A phenylalanine on a helix of the target, an AMP nucleosidase from Devosia, sat in the middle of this site, with mostly hydrophobic side chains around it and charged ones at the rim. The binder was a 64-residue helical miniprotein. None of the designs was made or assayed, so every structure and binding effect here is a prediction.

Target sequence: MSMAVIGIFASDKGPGDPERASLMSQTGTLFARRGAQLLCLWENGGGPLPLMTAAKTAGGAVSVLADADVALPPTLSGVPVRVLPERAARHALFAEEAEVLVALPGSLASTSALFGSWASRQGRAKPMVMLNRHRAFEVVKGFAGDVLSHSVAGYDRNVQFADSVEDLWNKVSWVLEQKR

Starting binder: MTEEEKVELVKLLFELHPLPPEKIIEIVSKRFKSGKNKEFAYASYIYLKQNGYDTKEVEKIIFN

Structure prediction before any mutation:
Amino acid sequence: MSMAVIGIFASDKGPGDPERASLMSQTGTLFARRGAQLLCLWENGGGPLPLMTAAKTAGGAVSVLADADVALPPTLSGVPVRVLPERAARHALFAEEAEVLVALPGSLASTSALFGSWASRQGRAKPMVMLNRHRAFEVVKGFAGDVLSHSVAGYDRNVQFADSVEDLWNKVSWVLEQKR
Amino acid sequence: MTEEEKVELVKLLFELHPLPPEKIIEIVSKRFKSGKNKEFAYASYIYLKQNGYDTKEVEKIIFN
Repeated sequence: MSMAVIGIFASDKGPGDPERASLMSQTGTLFARRGAQLLCLWENGGGPLPLMTAAKTAGGAVSVLADADVALPPTLSGVPVRVLPERAARHALFAEEAEVLVALPGSLASTSALFGSWASRQGRAKPMVMLNRHRAFEVVKGFAGDVLSHSVAGYDRNVQFADSVEDLWNKVSWVLEQKR
Repeated sequence: MTEEEKVELVKLLFELHPLPPEKIIEIVSKRFKSGKNKEFAYASYIYLKQNGYDTKEVEKIIFN
């Protein structure tokens, strides 16, 4: 009966994927309809607003870890917010609470946050799935294939890349089933 | 992601999972010879060059 907590790295700030808002909305809607609880970051005055709005509209549970007090837009009324000003502690809590980490195409800040949170787990790294639309994560994919594959047992279960929002959910769902 | 952002990401990746520069050169060279998924390798080459490592052998592979 317990719904899975999925930590999602996505940002509407900075340069990124030209379809960023659309991918966020699709992901929010799909994951909410599948019963996932979405844990998001709100940092430097911004967060994945299209994702959070779509998830809430679809009836999903959304919660936020933020770097400072934030007035969420009215469309997100009732979304719980927890403030942890220290980035390392905030990202450690994000990775601790999430059962699976998900990254959508975005800025360097979103990618850095993903790897910071993943690295903070050291030997207890959470599984992560990256939506590699428009080759957004090709550098990470290369690193995983050329470096991690030789030094991390089971990396193929813990680092995955999806080609579409539907594929993203399929991989997340598969990872969650393996944890049972 | 811009080329500069890719290089900053590579810097982060190697801070989290350090390798000797000689090993990075080997990885870059092998990837350019193999032909696929060169974005990590190219960003790593720029990272090496910006940090003053000898990239002459890698450049022979990339530009030949």

That phenylalanine was the target's F143, and the binder's L13, F14, H17 and F40 all started out against it. Each variant was compared with the parent, meaning the best design up to that point.

The first replacement was N37R, in a binder loop where the asparagine only grazed the target's E138, K141 and G142. With it, the complex was predicted to form far less readily, and no reliable pose emerged. An arginine might have paired with E138, but it may have been too long for this spot or been repelled by K141.

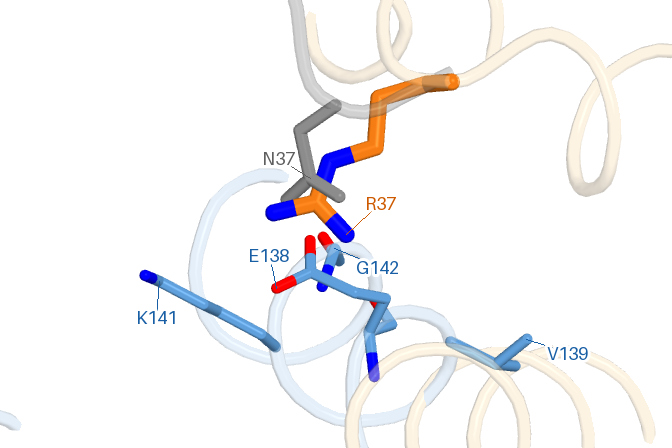
N37R overlaid on the parent's pose near target E138, K141 and G142, with the old side chain gray, the new one orange and target residues blue. The close-ups each come from a single predicted structure, whose polar contacts are dashed; the text follows the consensus of the predictions, so the two can differ.

I27E/E39V changed the binder's second and third helices. I27 had rested against the target's D146, while E39 had formed a salt bridge with R135 and touched E138. Predicted affinity fell sharply relative to the parent, and the binding mode became uncertain. Putting an acid beside D146 and removing the partner of R135 were both plausible costs, but they could not be separated.

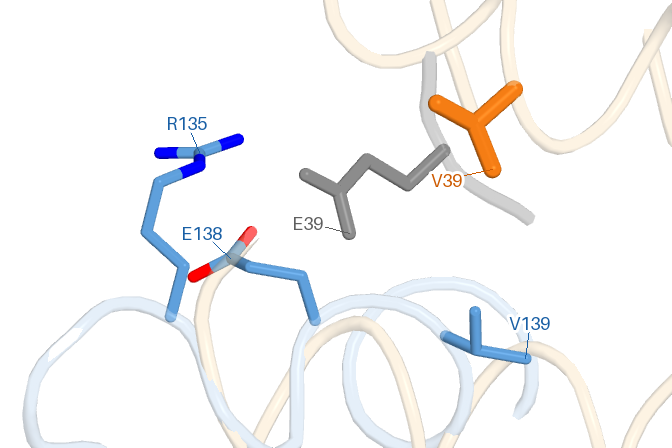
E39V overlaid on the parent's pose, with target R135, E138 and V139.

L13M replaced a first-helix leucine that lay against the target's F115 and F143. The computed change in binding was a decrease. Methionine kept those neighbors and also reached V139 and V140, while the binder's E39 ended up close to the like-charged E138. That repulsion, or the cost of ordering a more flexible side chain, may have outweighed the extra packing.

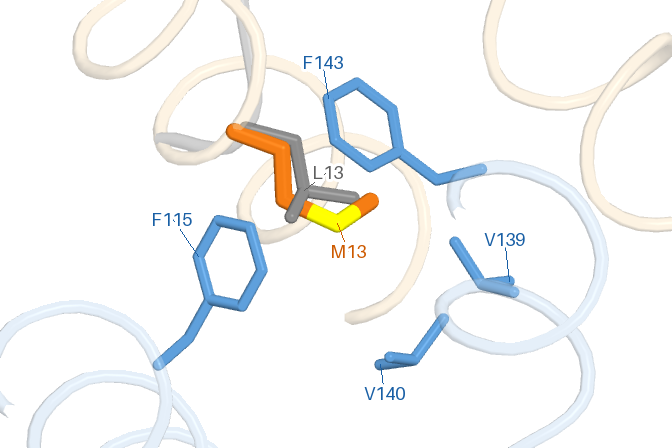
L13M among target F115, V139, V140 and F143.

L12Y/N37R combined the loop arginine with a change at binder L12, which had contacted the target's S112. This complex was expected to form much less readily, and it had no dependable pose. Since N37R had done the same alone, the variant said little about tyrosine.

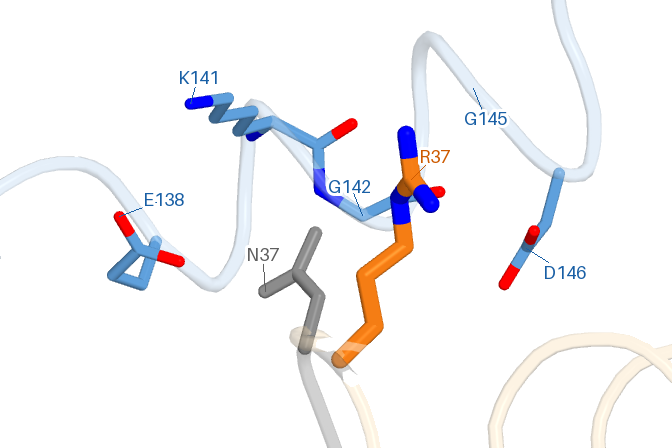
N37R overlaid on the parent's pose beside target E138, K141, G142 and D146.

L12F changed only that leucine next to the target's S112. Modelled affinity dropped far below the parent's, again without a convincing placement. The likely reading was that a rigid ring did not fit where leucine had lain against the helix.

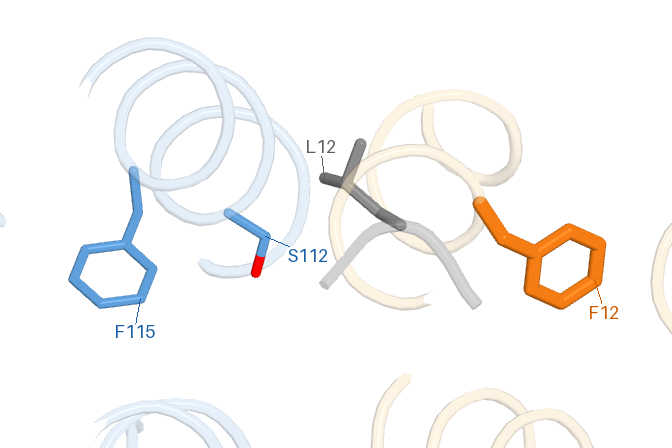
L12F with target S112 and F115.

E8L/L9F altered neighbors on the first helix. Binder E8 had touched the target's L108, and L9 had nestled among L108, T111 and V139. The predicted effect on binding was a large loss. L8 found no steady partner, F9 met L108 and V140 but gave up T111 and V139, and the binder's L16 came off A119. The larger ring may have shifted the helix, though neither replacement was tried alone.

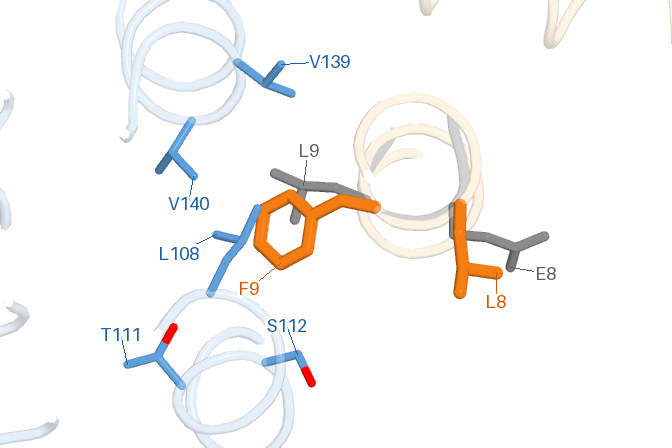
E8L and L9F with target L108, T111, V139 and V140.

E5R reversed the charge of a binder residue that just brushed the target's P15 and L108. The complex was predicted to form about as readily as before, and the parent was kept. Arginine only skimmed P15, which suggested that the sign of the charge mattered little at this edge.

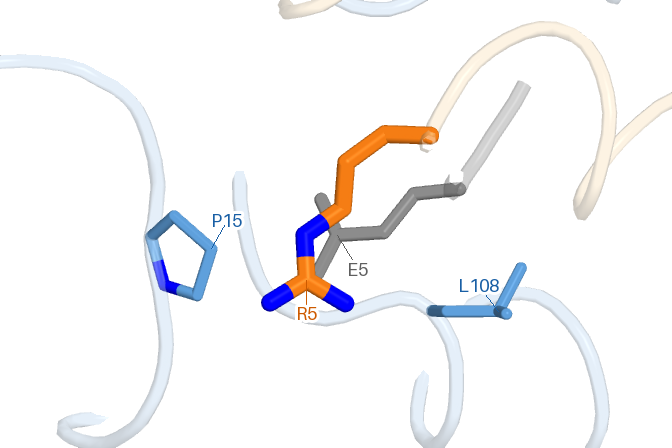
E5R near target P15 and L108.

E5L/E39R put leucine at that same edge and arginine in place of the binder glutamate that paired with the target's R135. Against the parent, computed affinity decreased greatly, and no pose could be trusted. An arginine facing R135 could have turned attraction into repulsion, but the leucine may have contributed too.

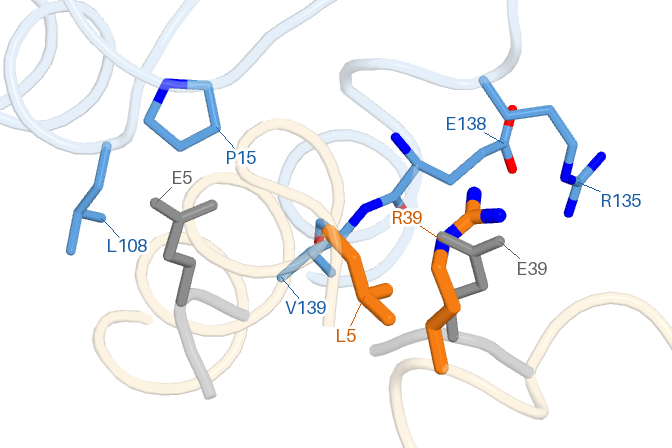
E5L and E39R overlaid on the parent's pose, with target P15, L108, R135 and E138.

F40L replaced the third-helix ring that spread across the target's V139, G142, F143, D146 and V147. The modelled result was a large decrease in binding. Leucine held on to G142, F143 and D146 but lost both valines, and binder E39 again sat close to E138. Glycine leaves a flat opening on a helix surface, and a broad ring probably covered the one at G142 better than leucine could.

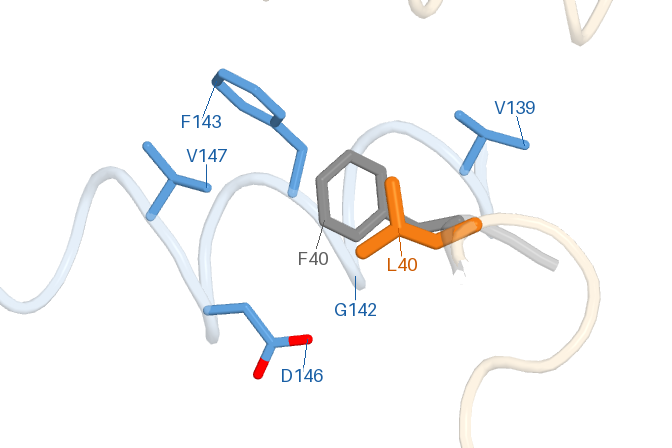
F40L against target V139, G142, F143, D146 and V147.

E8A/L9F returned to the binder pair that lay on the target's L108, with L9 also reaching T111 and V139. Complex formation was predicted to be far less favorable. A8 made no lasting contact, whereas F9 touched L108, S112, F115, V139 and V140, so the contacts alone did not explain the loss. Both variants at this pair introduced F9 and removed E8, and either could have been responsible.

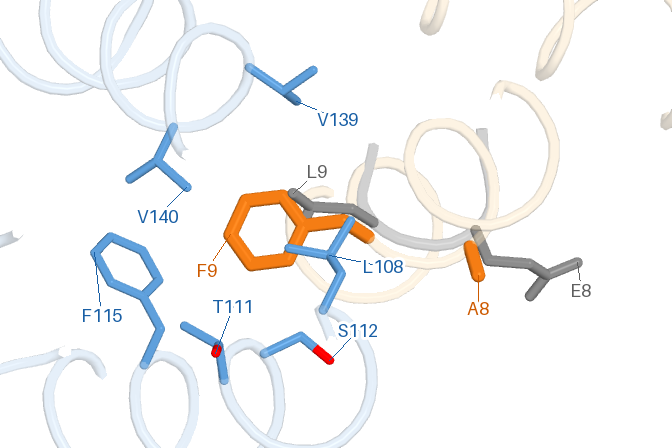
E8A and L9F with target L108, S112, F115, V139 and V140.

E5D/H17F shortened the acid that grazed the target's P15 and L108, and replaced a loop histidine that lay on F143 and V147 and hydrogen-bonded to S151. Predicted affinity rose, and this variant became the parent. D5 only brushed L108, while F17 gave up the hydrogen bond and settled against W118, F143 and L148. Elsewhere, binder R31 added packing against D146, and F40 lost V147. Burying the ring among hydrophobic residues could have helped, but the gain belonged to the pair of replacements.

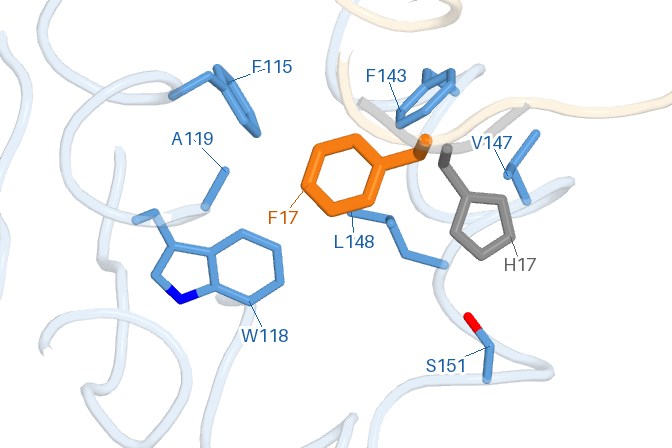
H17F with target W118, F143, V147, L148 and S151.

F14I swapped out a first-helix ring that leaned on the target's F143. The calculated change in binding was steeply downward, with no well-defined pose. Isoleucine is shorter and branches close to the backbone, so it probably could not reproduce the contact between the rings.

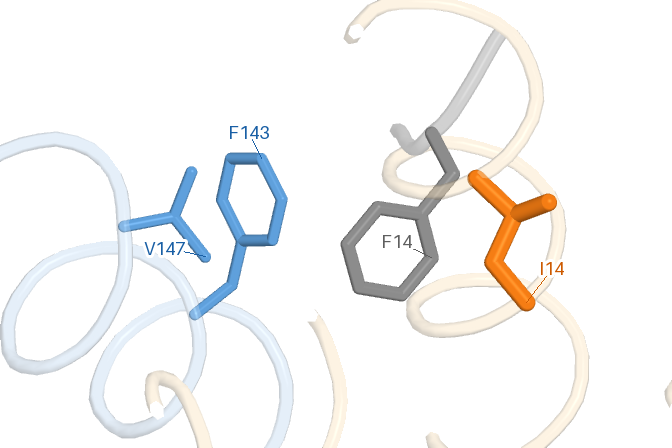
F14I overlaid on the parent's pose, beside target F143 and V147.

F17E put an acid where the binder's new phenylalanine touched the target's W118, F143 and L148. The complex was expected to form more readily, so this variant took over as parent, with D5 retained. Glutamate lost W118 but stayed against F143 and L148, and it restored the hydrogen bond to S151. The position seemed to reward a side chain that could lay its carbons along the hydrophobic surface while offering a polar tip to the serine. Histidine had also reached S151, but without touching L148.

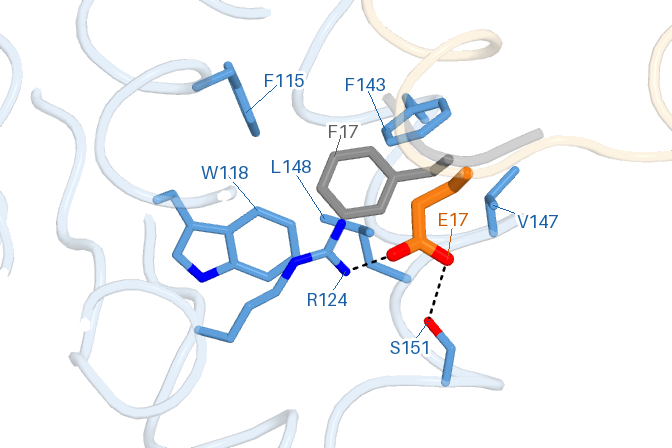
F17E with target W118, F143, L148 and S151.

L13K introduced a charge at the binder leucine lying on the target's F115 and F143. Relative to the parent, predicted affinity was much lower, and the binder had no clear placement. Burying a lysine against those rings without an acidic partner was probably too costly.

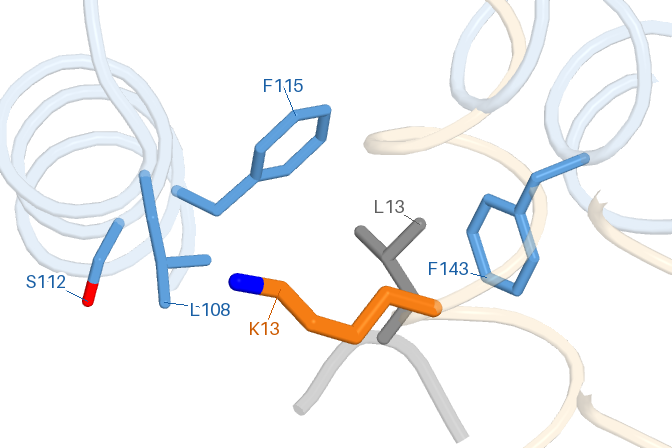
L13K overlaid on the parent's pose, with target F115 and F143.

D5F replaced the binder aspartate, which in this parent rested on the target's L108. The computed effect was a large drop in binding. F5 touched P15, S107 and L108, binder M1 reached A136, and L9 and L13 picked up V140, but E17 lost L148. A ring at this end may have tilted the helix at the expense of the far end, something the flexible, polar E5 and R5 would have had less reason to do.

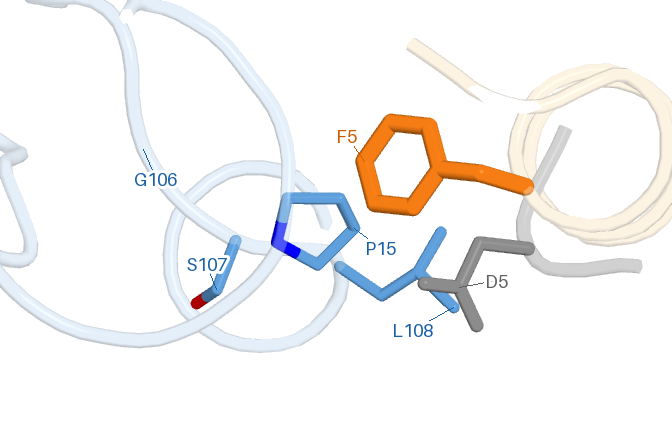
D5F with target P15, S107 and L108.

K6M/L13F changed the binder lysine lying along the target's V139 and the leucine against F115 and F143. The complex was predicted to form far less readily, and no credible pose was found. Crowding by F13 would fit the poor showing of the other replacements for that leucine, but K6M was never examined separately.

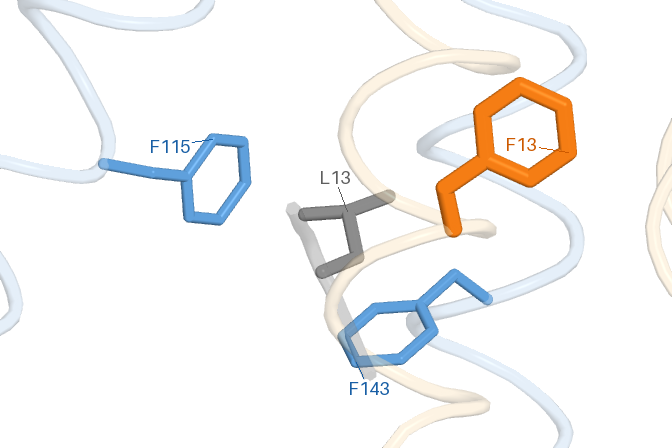
L13F overlaid on the parent's pose, with target F115 and F143.

D5E/E39D lengthened the binder acid on the target's L108 and shortened the one touching E138. Modelled affinity fell well below the parent's, and the pose was unresolved. D39 may have held its charge awkwardly near E138, or the return to E5 may have undone part of the earlier gain. Neither effect was isolated.

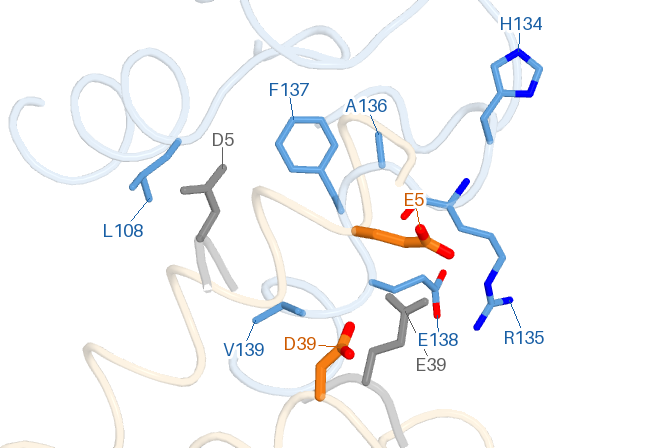
D5E and E39D overlaid on the parent's pose, with target L108, R135 and E138.

The best design overall was the F17E variant, which differed from the start by E5D/H17E. It was predicted to bind far better than the starting binder, with a confidently modelled interface.

Final binder: MTEEDKVELVKLLFELEPLPPEKIIEIVSKRFKSGKNKEFAYASYIYLKQNGYDTKEVEKIIFN

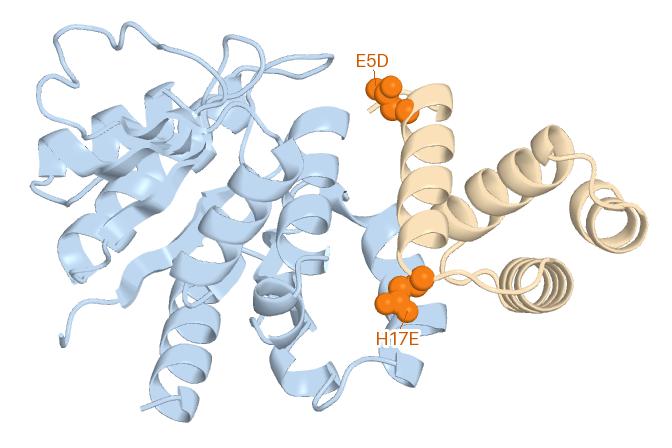
The whole final complex, with the target pale blue, the binder pale orange and the side chains that differ from the start as orange spheres.

Taken together, the predictions favored a closely fitted hydrophobic center on the target's F115 and F143, with leucine at binder position 13 and phenylalanine at 14 and 40, the latter lying over G142. Leucine was also preferred at 12 and, less certainly, at 9. Position 17 did best with glutamate, which combined packing on F143 and L148 with a hydrogen bond to S151. Around the edge, the best design kept L16 on F115 and A119, L19 on V147, I27 and the R31 salt bridge at D146, and the polar D5 and E8 on L108. It also kept E39, which was only ever replaced alongside another residue.

The predictions argued against rings at binder positions 5 and 12, methionine or lysine at 13, smaller aliphatic side chains at 14 and 40, and arginine at 37. Extra contacts were not enough by themselves, since this target appeared to favor side chains that fitted the space without disturbing the rest of the interface.